The target is a DUF2513 domain-containing protein from Lactococcus. Its binding site centred on a strand, bordered by part of a helix and by loops, and the binder was a 125-residue nanobody.

Target sequence: MELTHNCALDIMLYLETNLKLNGNIDSVKLVKALNRYSETYVLYNISQLLNSGYISALALETLASTAYIITDITPAGHAYINDH

Starting nanobody: EVQLLESGGGEVQPGGSLRLSCAASGFTFSSYGMSWYRQAPGKQREWVSTILSDGTTLYAESVKGRFTISRDNAKNTLYLQMSSLRAEDTAVYYCAKAESIRIIPNVIRLAEDYWGQGTLVTVKP

A model of the two together, with the target as the first chain:
Amino acid sequence: MELTHNCALDIMLYLETNLKLNGNIDSVKLVKALNRYSETYVLYNISQLLNSGYISALALETLASTAYIITDITPAGHAYINDH
Amino acid sequence: EVQLLESGGGEVQPGGSLRLSCAASGFTFSSYGMSWYRQAPGKQREWVSTILSDGTTLYAESVKGRFTISRDNAKNTLYLQMSSLRAEDTAVYYCAKAESIRIIPNVIRLAEDYWGQGTLVTVKP
């Protein structure tokens, strides 16, 4: 599946604005902030950004789903933001 | 055998503080991440905080600035210092041993494989 540009970019811009030094943002907060997209679509785009190496995270397994704790935007992720 | 024993729970007034401890045995404590989770009556277990073996700490948004996770590797003990406690913090608190697995260079998966029995924290309304 391809990385979808609108949702993926919106995630990256949210992280650029809101991810503080030594901070983290969980995927639940992202889903709520980007409520113009479905939860499933946001989670899919997070996984694609992770697999593309644009963000760093811890993956926490729950009974029902995987939660992501996003810790950083990588240099490649910053370049992605700058190119779009 | 891996054993995790939580203590330090109790009743506290809103705005109060408690320190939870988790005594660990049966594994090389310093080699693993450790987490705190909590479960309120009728709710799913929720992640509270993690400390990695390198000392990196992470917190759920609902507890940032109020809770501090720490570890003492010499005593094989995990701690959770809780302050500014609120009624919604009422729950059974669990410590958990976590395998950390780097699945790709930028992603670490935490797989909690052992859990304690829990300690009850009650914040009076």

In the starting model, the nanobody's third binding loop, CDR3, paired backbone to backbone with the target strand at Ala57 and Ala59, while CDR2 and the framework made contacts nearby. Numbering is sequential along each chain, with no antibody scheme applied.

Every structure and binding effect here was computed, not measured. Each candidate carried one change to the best design so far, called the parent.

## Glu112 to isoleucine

The first candidate had isoleucine in place of Glu112 in CDR3, and its predicted binding was stronger than the parent's. The glutamate had only grazed target Leu60, and isoleucine found no steady partner, so direct contacts did not explain the gain. Losing a charge may have helped. The change was kept.

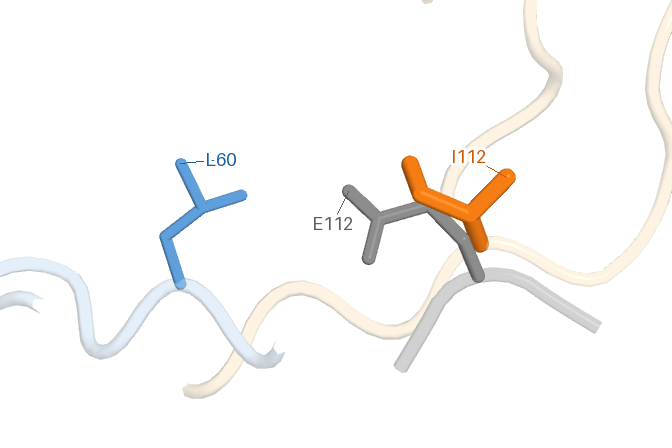
Glu112 (gray) changed to isoleucine (orange), with target Leu60 (blue). Dashes in these pictures mark polar contacts in a single prediction; the text counts only contacts that most of the models share.

## Leu110 to isoleucine

The binder bearing isoleucine in place of Leu110 in CDR3 was predicted to perform like the parent, which stayed. Both isomers rested against target Leu58 and Leu60 and bonded to the backbone of Ala59. A new backbone bond to target Glu61 and reshuffled contacts elsewhere brought no net benefit.

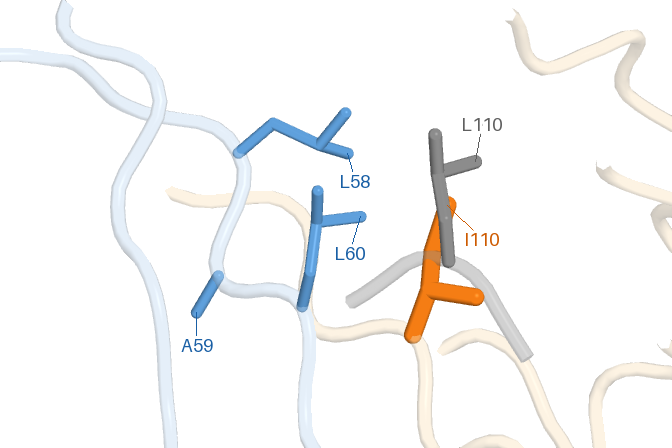
Leu110 changed to isoleucine, with target Leu58, Ala59 and Leu60.

## Asn106 to leucine

With leucine in place of Asn106 in CDR3, predicted affinity went down. The asparagine side chain had hydrogen-bonded to the backbone of target Leu50 and Ile55. Leucine kept the main-chain pairing with target Ala57 and touched Gly53, Ser56 and Thr74, but that packing apparently could not replace the amide's bonds.

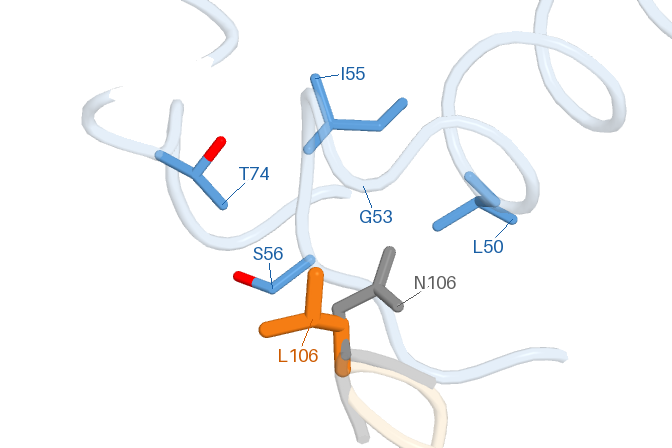
Asn106 changed to leucine, with target Leu50, Gly53, Ile55, Ser56 and Thr74.

## Val107 to arginine

Next came arginine in place of Val107 in CDR3, and modelled binding was weaker than the parent's. Arginine preserved valine's contact with Leu50 on the target helix and added a hydrogen bond to neighbouring Asn51. The contacts left the loss unexplained, though confining a flexible, charged side chain can be costly.

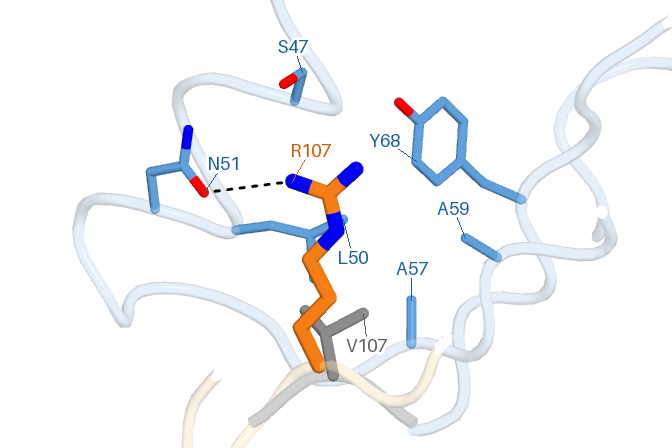
Val107 changed to arginine, with target residues including Leu50 and Asn51.

## Asn106 to phenylalanine

The candidate carrying phenylalanine in place of Asn106 underperformed the parent in the prediction. Its ring lay against target Ser56 and Thr74, but had no donor for the hydrogen bonds to target Leu50 and Ile55, whose loss was the likely cause.

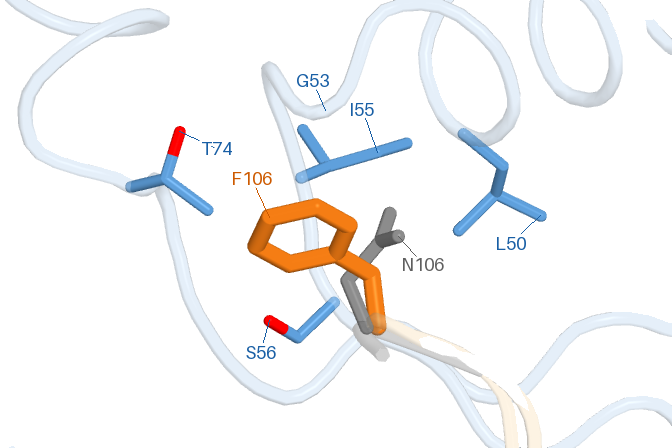
Asn106 changed to phenylalanine, with target residues including Leu50, Ile55, Ser56 and Thr74.

## Ile108 to leucine

With leucine in place of Ile108 in CDR3, computed affinity held steady, and the parent was retained. Either residue paired with the backbone of target Ala57 and Ala59 and leaned on target Leu58, so moving the side chain's branch point seemed to matter little.

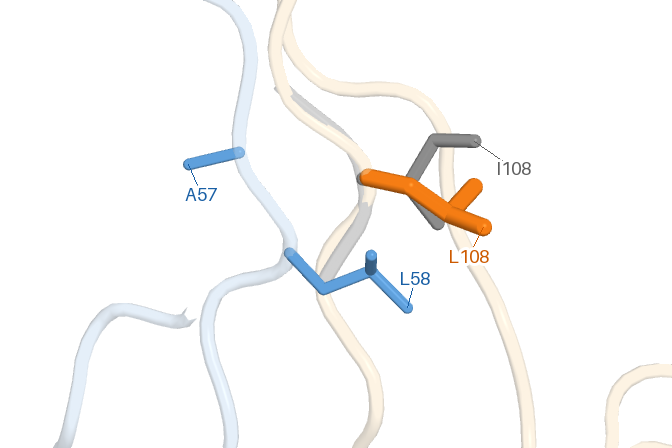
Ile108 changed to leucine, with target Ala57 and Leu58.

## Leu58 to isoleucine

This candidate put isoleucine in place of the binder's Leu58, in CDR2, and its predicted binding was stronger than the parent's. Leucine had packed against target Asn24, Leu58 and Ile69, which isoleucine only brushed.

Nearby, binder Glu61 traded its salt bridge with target Lys29 for packing and a hydrogen bond at target Asn24. Binder Lys64 moved its bond from the backbone of target Asn24 to that of Asn22. A better fit against this loop may explain the gain, although similar shifts had appeared in candidates that did not improve. The change was carried forward.

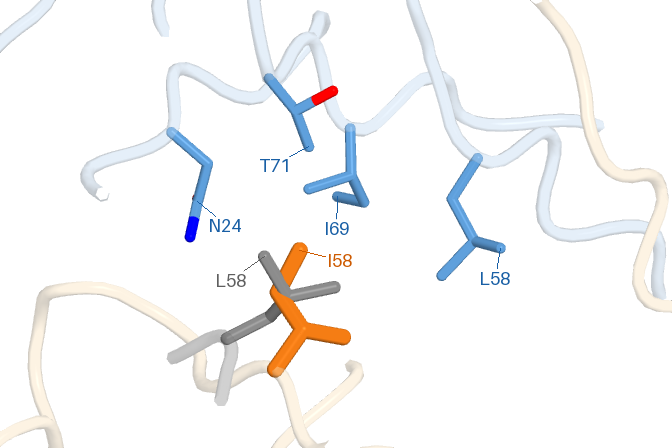
Binder Leu58 changed to isoleucine, with target Asn24, Leu58, Ile69 and Thr71.

## Asn106 to serine

The binder with serine in place of Asn106 was predicted to fall short of the parent. Serine still met target Ser56 and Ala57 but lost the bonds to Leu50 and Ile55. Though polar, it was probably too short to reach them.

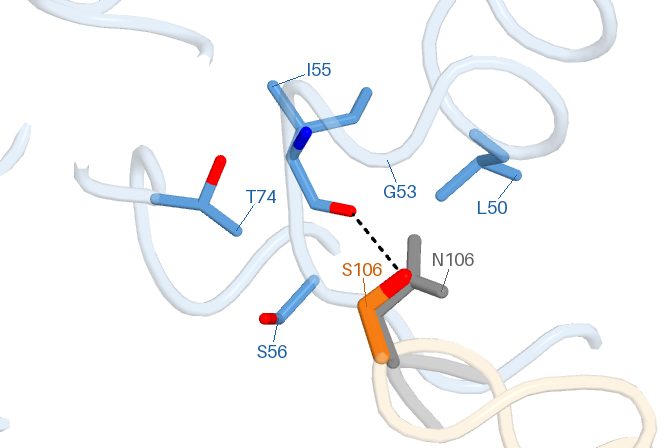
Asn106 changed to serine, with target residues including Leu50, Ile55 and Ser56.

## Ala111 to threonine

With threonine in place of Ala111 in CDR3, expected affinity stayed level. Alanine had hardly reached target Glu61, whereas threonine packed against it and hydrogen-bonded to it, and binder Arg102 gained a salt bridge there too. Such polar contacts may only repay the cost of displacing water. Alanine remained.

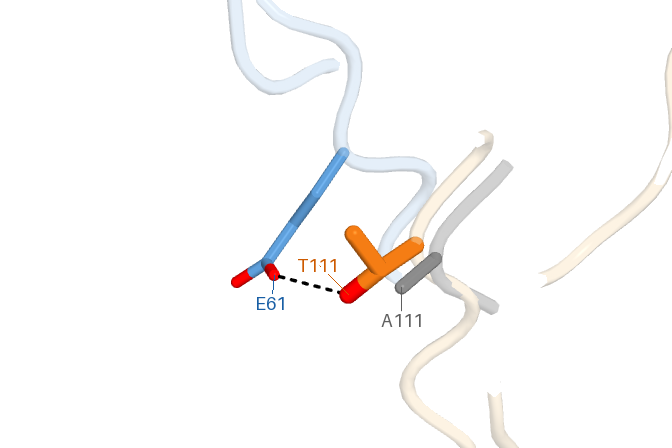
Ala111 changed to threonine, with target Glu61.

## Val107 to tyrosine

Here the change was tyrosine in place of Val107, and modelled binding was on par with the parent's. Like valine, the ring sat against target Leu50, suggesting room for bulk but no reward for it. Valine stayed.

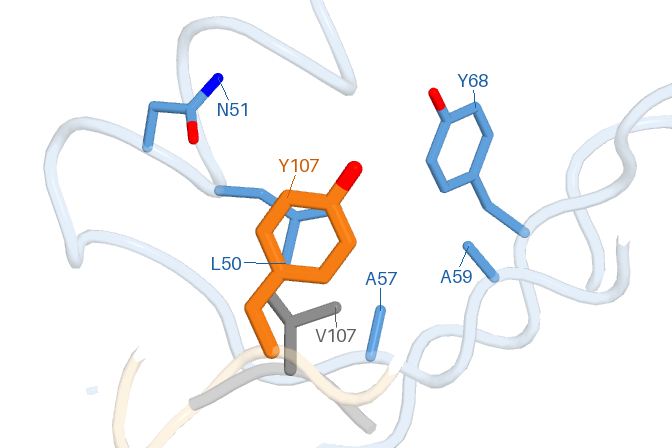
Val107 changed to tyrosine, with target residues including Leu50 and Asn51.

## Ile108 to glutamate

The candidate bearing glutamate in place of Ile108 matched the parent in the prediction and was not adopted. Backbone bonds to target Ala57 and Ala59 survived, as did contact with target Leu58, while binder Ile112 picked up a contact with target Glu61. Tolerance of a charge suggested that position 108 worked mainly through its backbone.

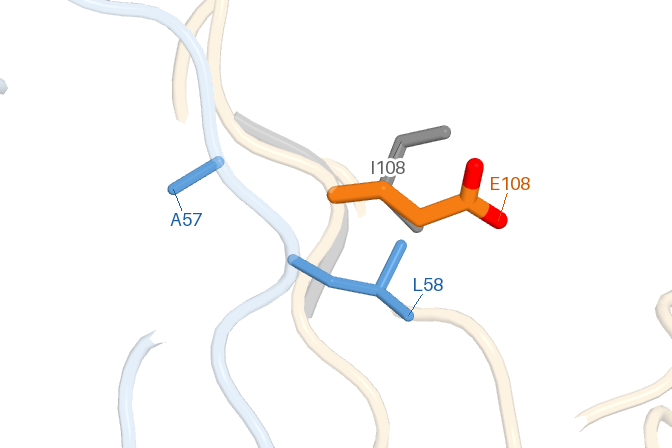
Ile108 changed to glutamate, with target Ala57 and Leu58.

## Asn106 to arginine

With arginine in place of Asn106, predicted affinity fell. Arginine lay against target Gly53, Ser56 and Thr74 without bonding to Leu50 or Ile55. It has hydrogen-bond donors to spare, but its length presumably put them in the wrong place.

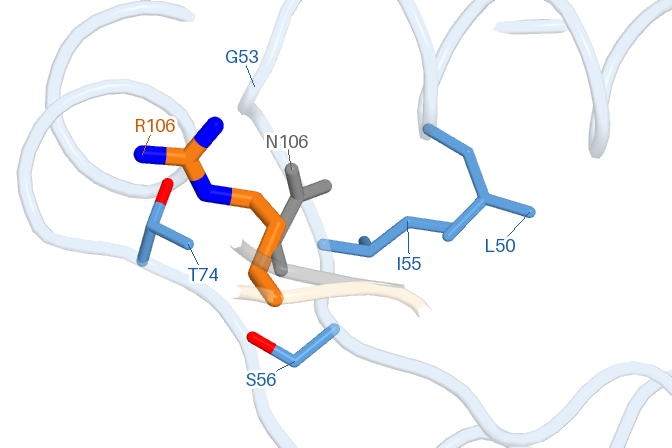
Asn106 changed to arginine, with target Leu50, Gly53, Ile55, Ser56 and Thr74.

## Ile112 to arginine

The next candidate had arginine in place of Ile112, and its computed binding was far weaker than the parent's. In the current parent, Ile112 paired with the backbone of target Glu61 and rested on Thr62. The arginine variant could not be placed reliably on the target, so its contacts were unknown. A long, charged side chain may have disrupted this end of the pairing.

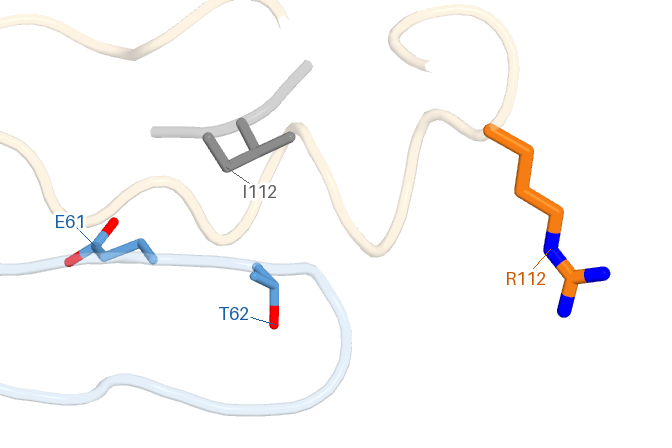
Ile112 changed to arginine, overlaid on the parent's pose, with target Glu61 and Thr62.

## Leu110 to valine

The binder carrying valine in place of Leu110 was predicted to outperform the parent. Valine gave up contact with target Leu58 but still touched Leu60 and kept the backbone bonds to target Ala59 and Glu61. Its preference for strand geometry may have helped, but isoleucine shares that preference and had been neutral in an earlier parent, so smaller size may also have mattered. This became the new parent.

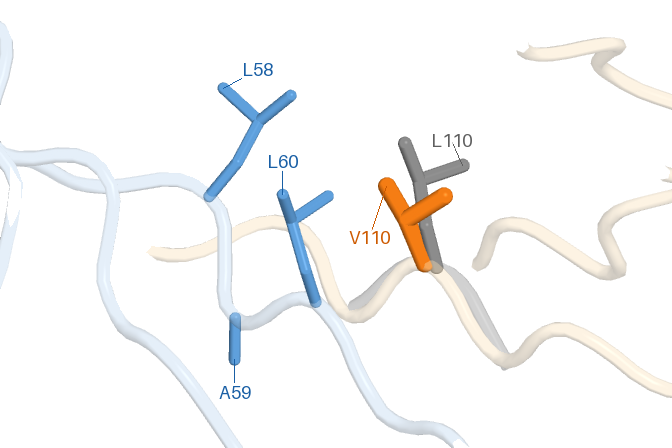
Leu110 changed to valine, with target Leu58, Ala59 and Leu60.

## Val110 to histidine

With histidine in place of Val110, modelled affinity was about unchanged. Histidine kept the backbone bonds and the contact with target Leu60, and also reached target Leu58, as did binder Thr50. Binder Glu61 lost touch with target Gly23. Small size was evidently not the only way to suit this position, but valine stayed.

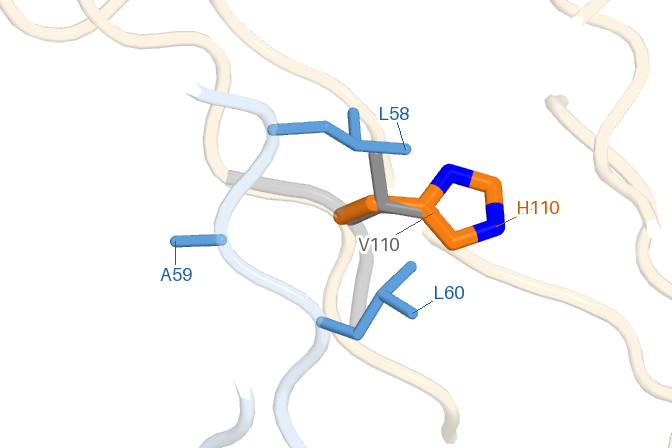
Val110 changed to histidine, with target Leu58, Ala59 and Leu60.

## Ile112 to lysine

For the candidate with lysine in place of Ile112, predicted binding was much weaker than the parent's. Where isoleucine had engaged target Glu61 and Thr62, lysine yielded no trustworthy model of the complex. The resemblance to arginine suggested that long, charged residues fitted poorly here.

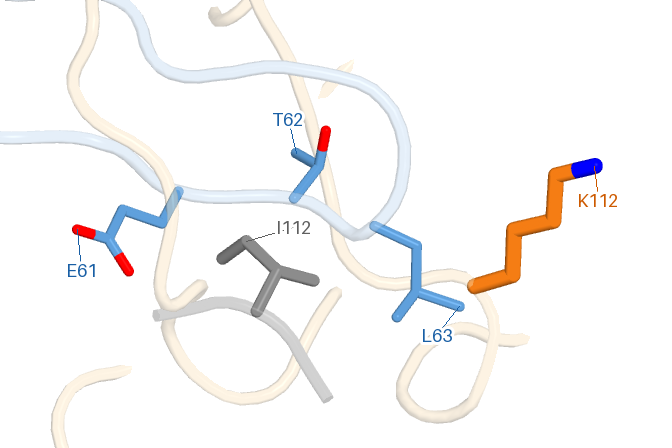
Ile112 changed to lysine, overlaid on the parent's pose, with target Glu61, Thr62 and Leu63.

## Ile112 to valine

The binder bearing valine in place of Ile112 was computed to do as well as the parent. Valine reproduced both the backbone bond to target Glu61 and the packing against Thr62, so a smaller branched, nonpolar residue seemed sufficient. Isoleucine was retained.

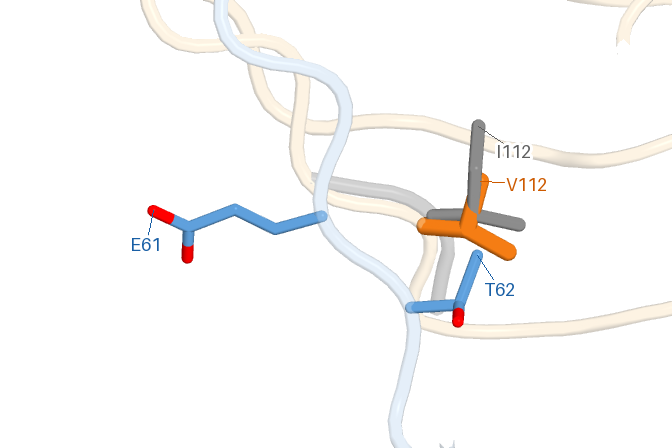
Ile112 changed to valine, with target Glu61 and Thr62.

## Asn106 to tyrosine

With tyrosine in place of Asn106, expected affinity dropped. The ring touched target Gly53, Ser56 and Thr74, but the bonds to Leu50 and Ile55 were again missing, which probably drove the loss. Binder Arg109 also stopped packing against target Glu61.

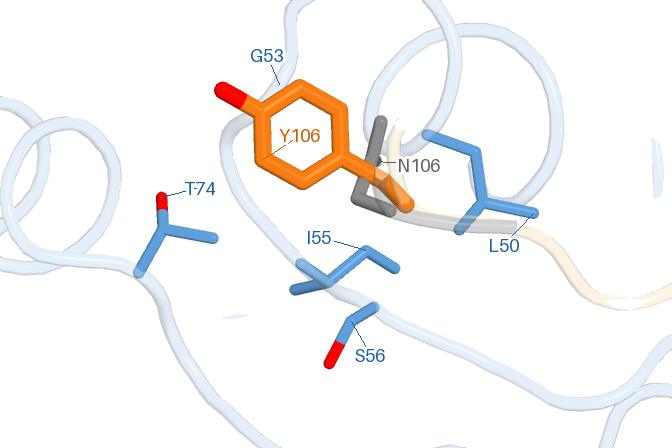
Asn106 changed to tyrosine, with target Leu50, Gly53, Ile55, Ser56 and Thr74.

## Asn106 to aspartate

This candidate had aspartate in place of Asn106, and its predicted binding was far weaker than the parent's. Aspartate hydrogen-bonded to target Ser56 but not to Leu50 or Ile55. It is shaped like asparagine, yet replaces the donor group with a negatively charged oxygen, which the target's backbone carbonyls would probably repel.

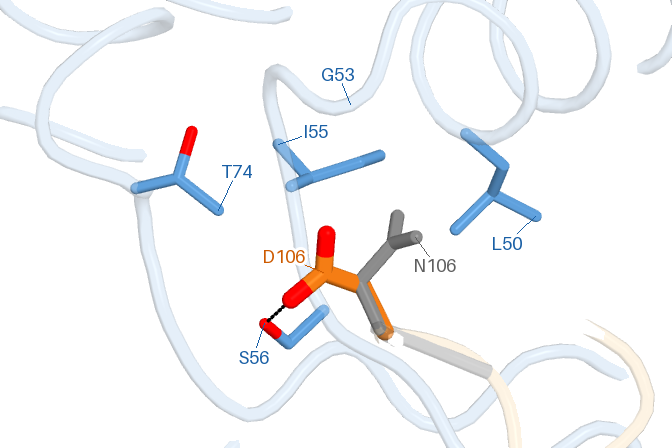
Asn106 changed to aspartate, with target residues including Leu50, Ile55 and Ser56.

## The resulting design and what the target favored

The best design combined isoleucine in place of Glu112, isoleucine in place of Leu58 and valine in place of Leu110. Its predicted binding was far better than the starting nanobody's, and its interface was modelled with confidence.

Final sequence: EVQLLESGGGEVQPGGSLRLSCAASGFTFSSYGMSWYRQAPGKQREWVSTILSDGTTIYAESVKGRFTISRDNAKNTLYLQMSSLRAEDTAVYYCAKAESIRIIPNVIRVAIDYWGQGTLVTVKP

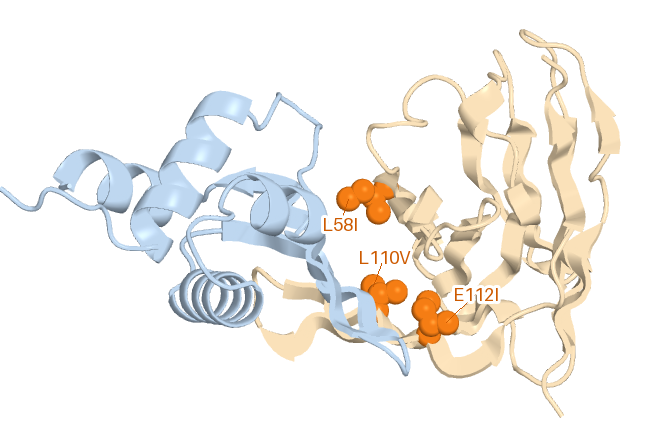
The final complex, with the target in pale blue, the binder in pale orange and the changed side chains as orange spheres.

The predictions favored a CDR3 that ran along the target strand, with binder positions 106, 108, 110 and 112 pairing with the backbone of target Ala57, Ala59 and Glu61. At 106 they favored asparagine, whose amide reached the backbone of target Leu50 and Ile55. Every replacement did worse, aspartate most of all. At 112 they favored isoleucine or valine against target Thr62, and disfavored glutamate, with large penalties for arginine and lysine.

The binder positions in between were more forgiving. Position 107 accepted valine or tyrosine against target Leu50, but not arginine. Position 108 tolerated leucine and even glutamate, and threonine added nothing at 111. At 110, beside target Leu60, valine was preferred to leucine, and histidine did about as well as valine.

Outside CDR3, the predictions favored isoleucine over leucine at binder position 58. The final model also placed binder Trp47 against target Leu60 and Ile69, binder Trp115 against target Thr62, and binder Tyr59, Glu61 and Lys64 along the target's Asn22 to Asn24 loop. Those positions were never varied, nor was CDR3's Arg109, which formed a salt bridge with target Glu61. Overall, extra contacts alone did not raise predicted affinity: the models favored intact strand pairing, asparagine at 106 and a branched, nonpolar side chain at 112.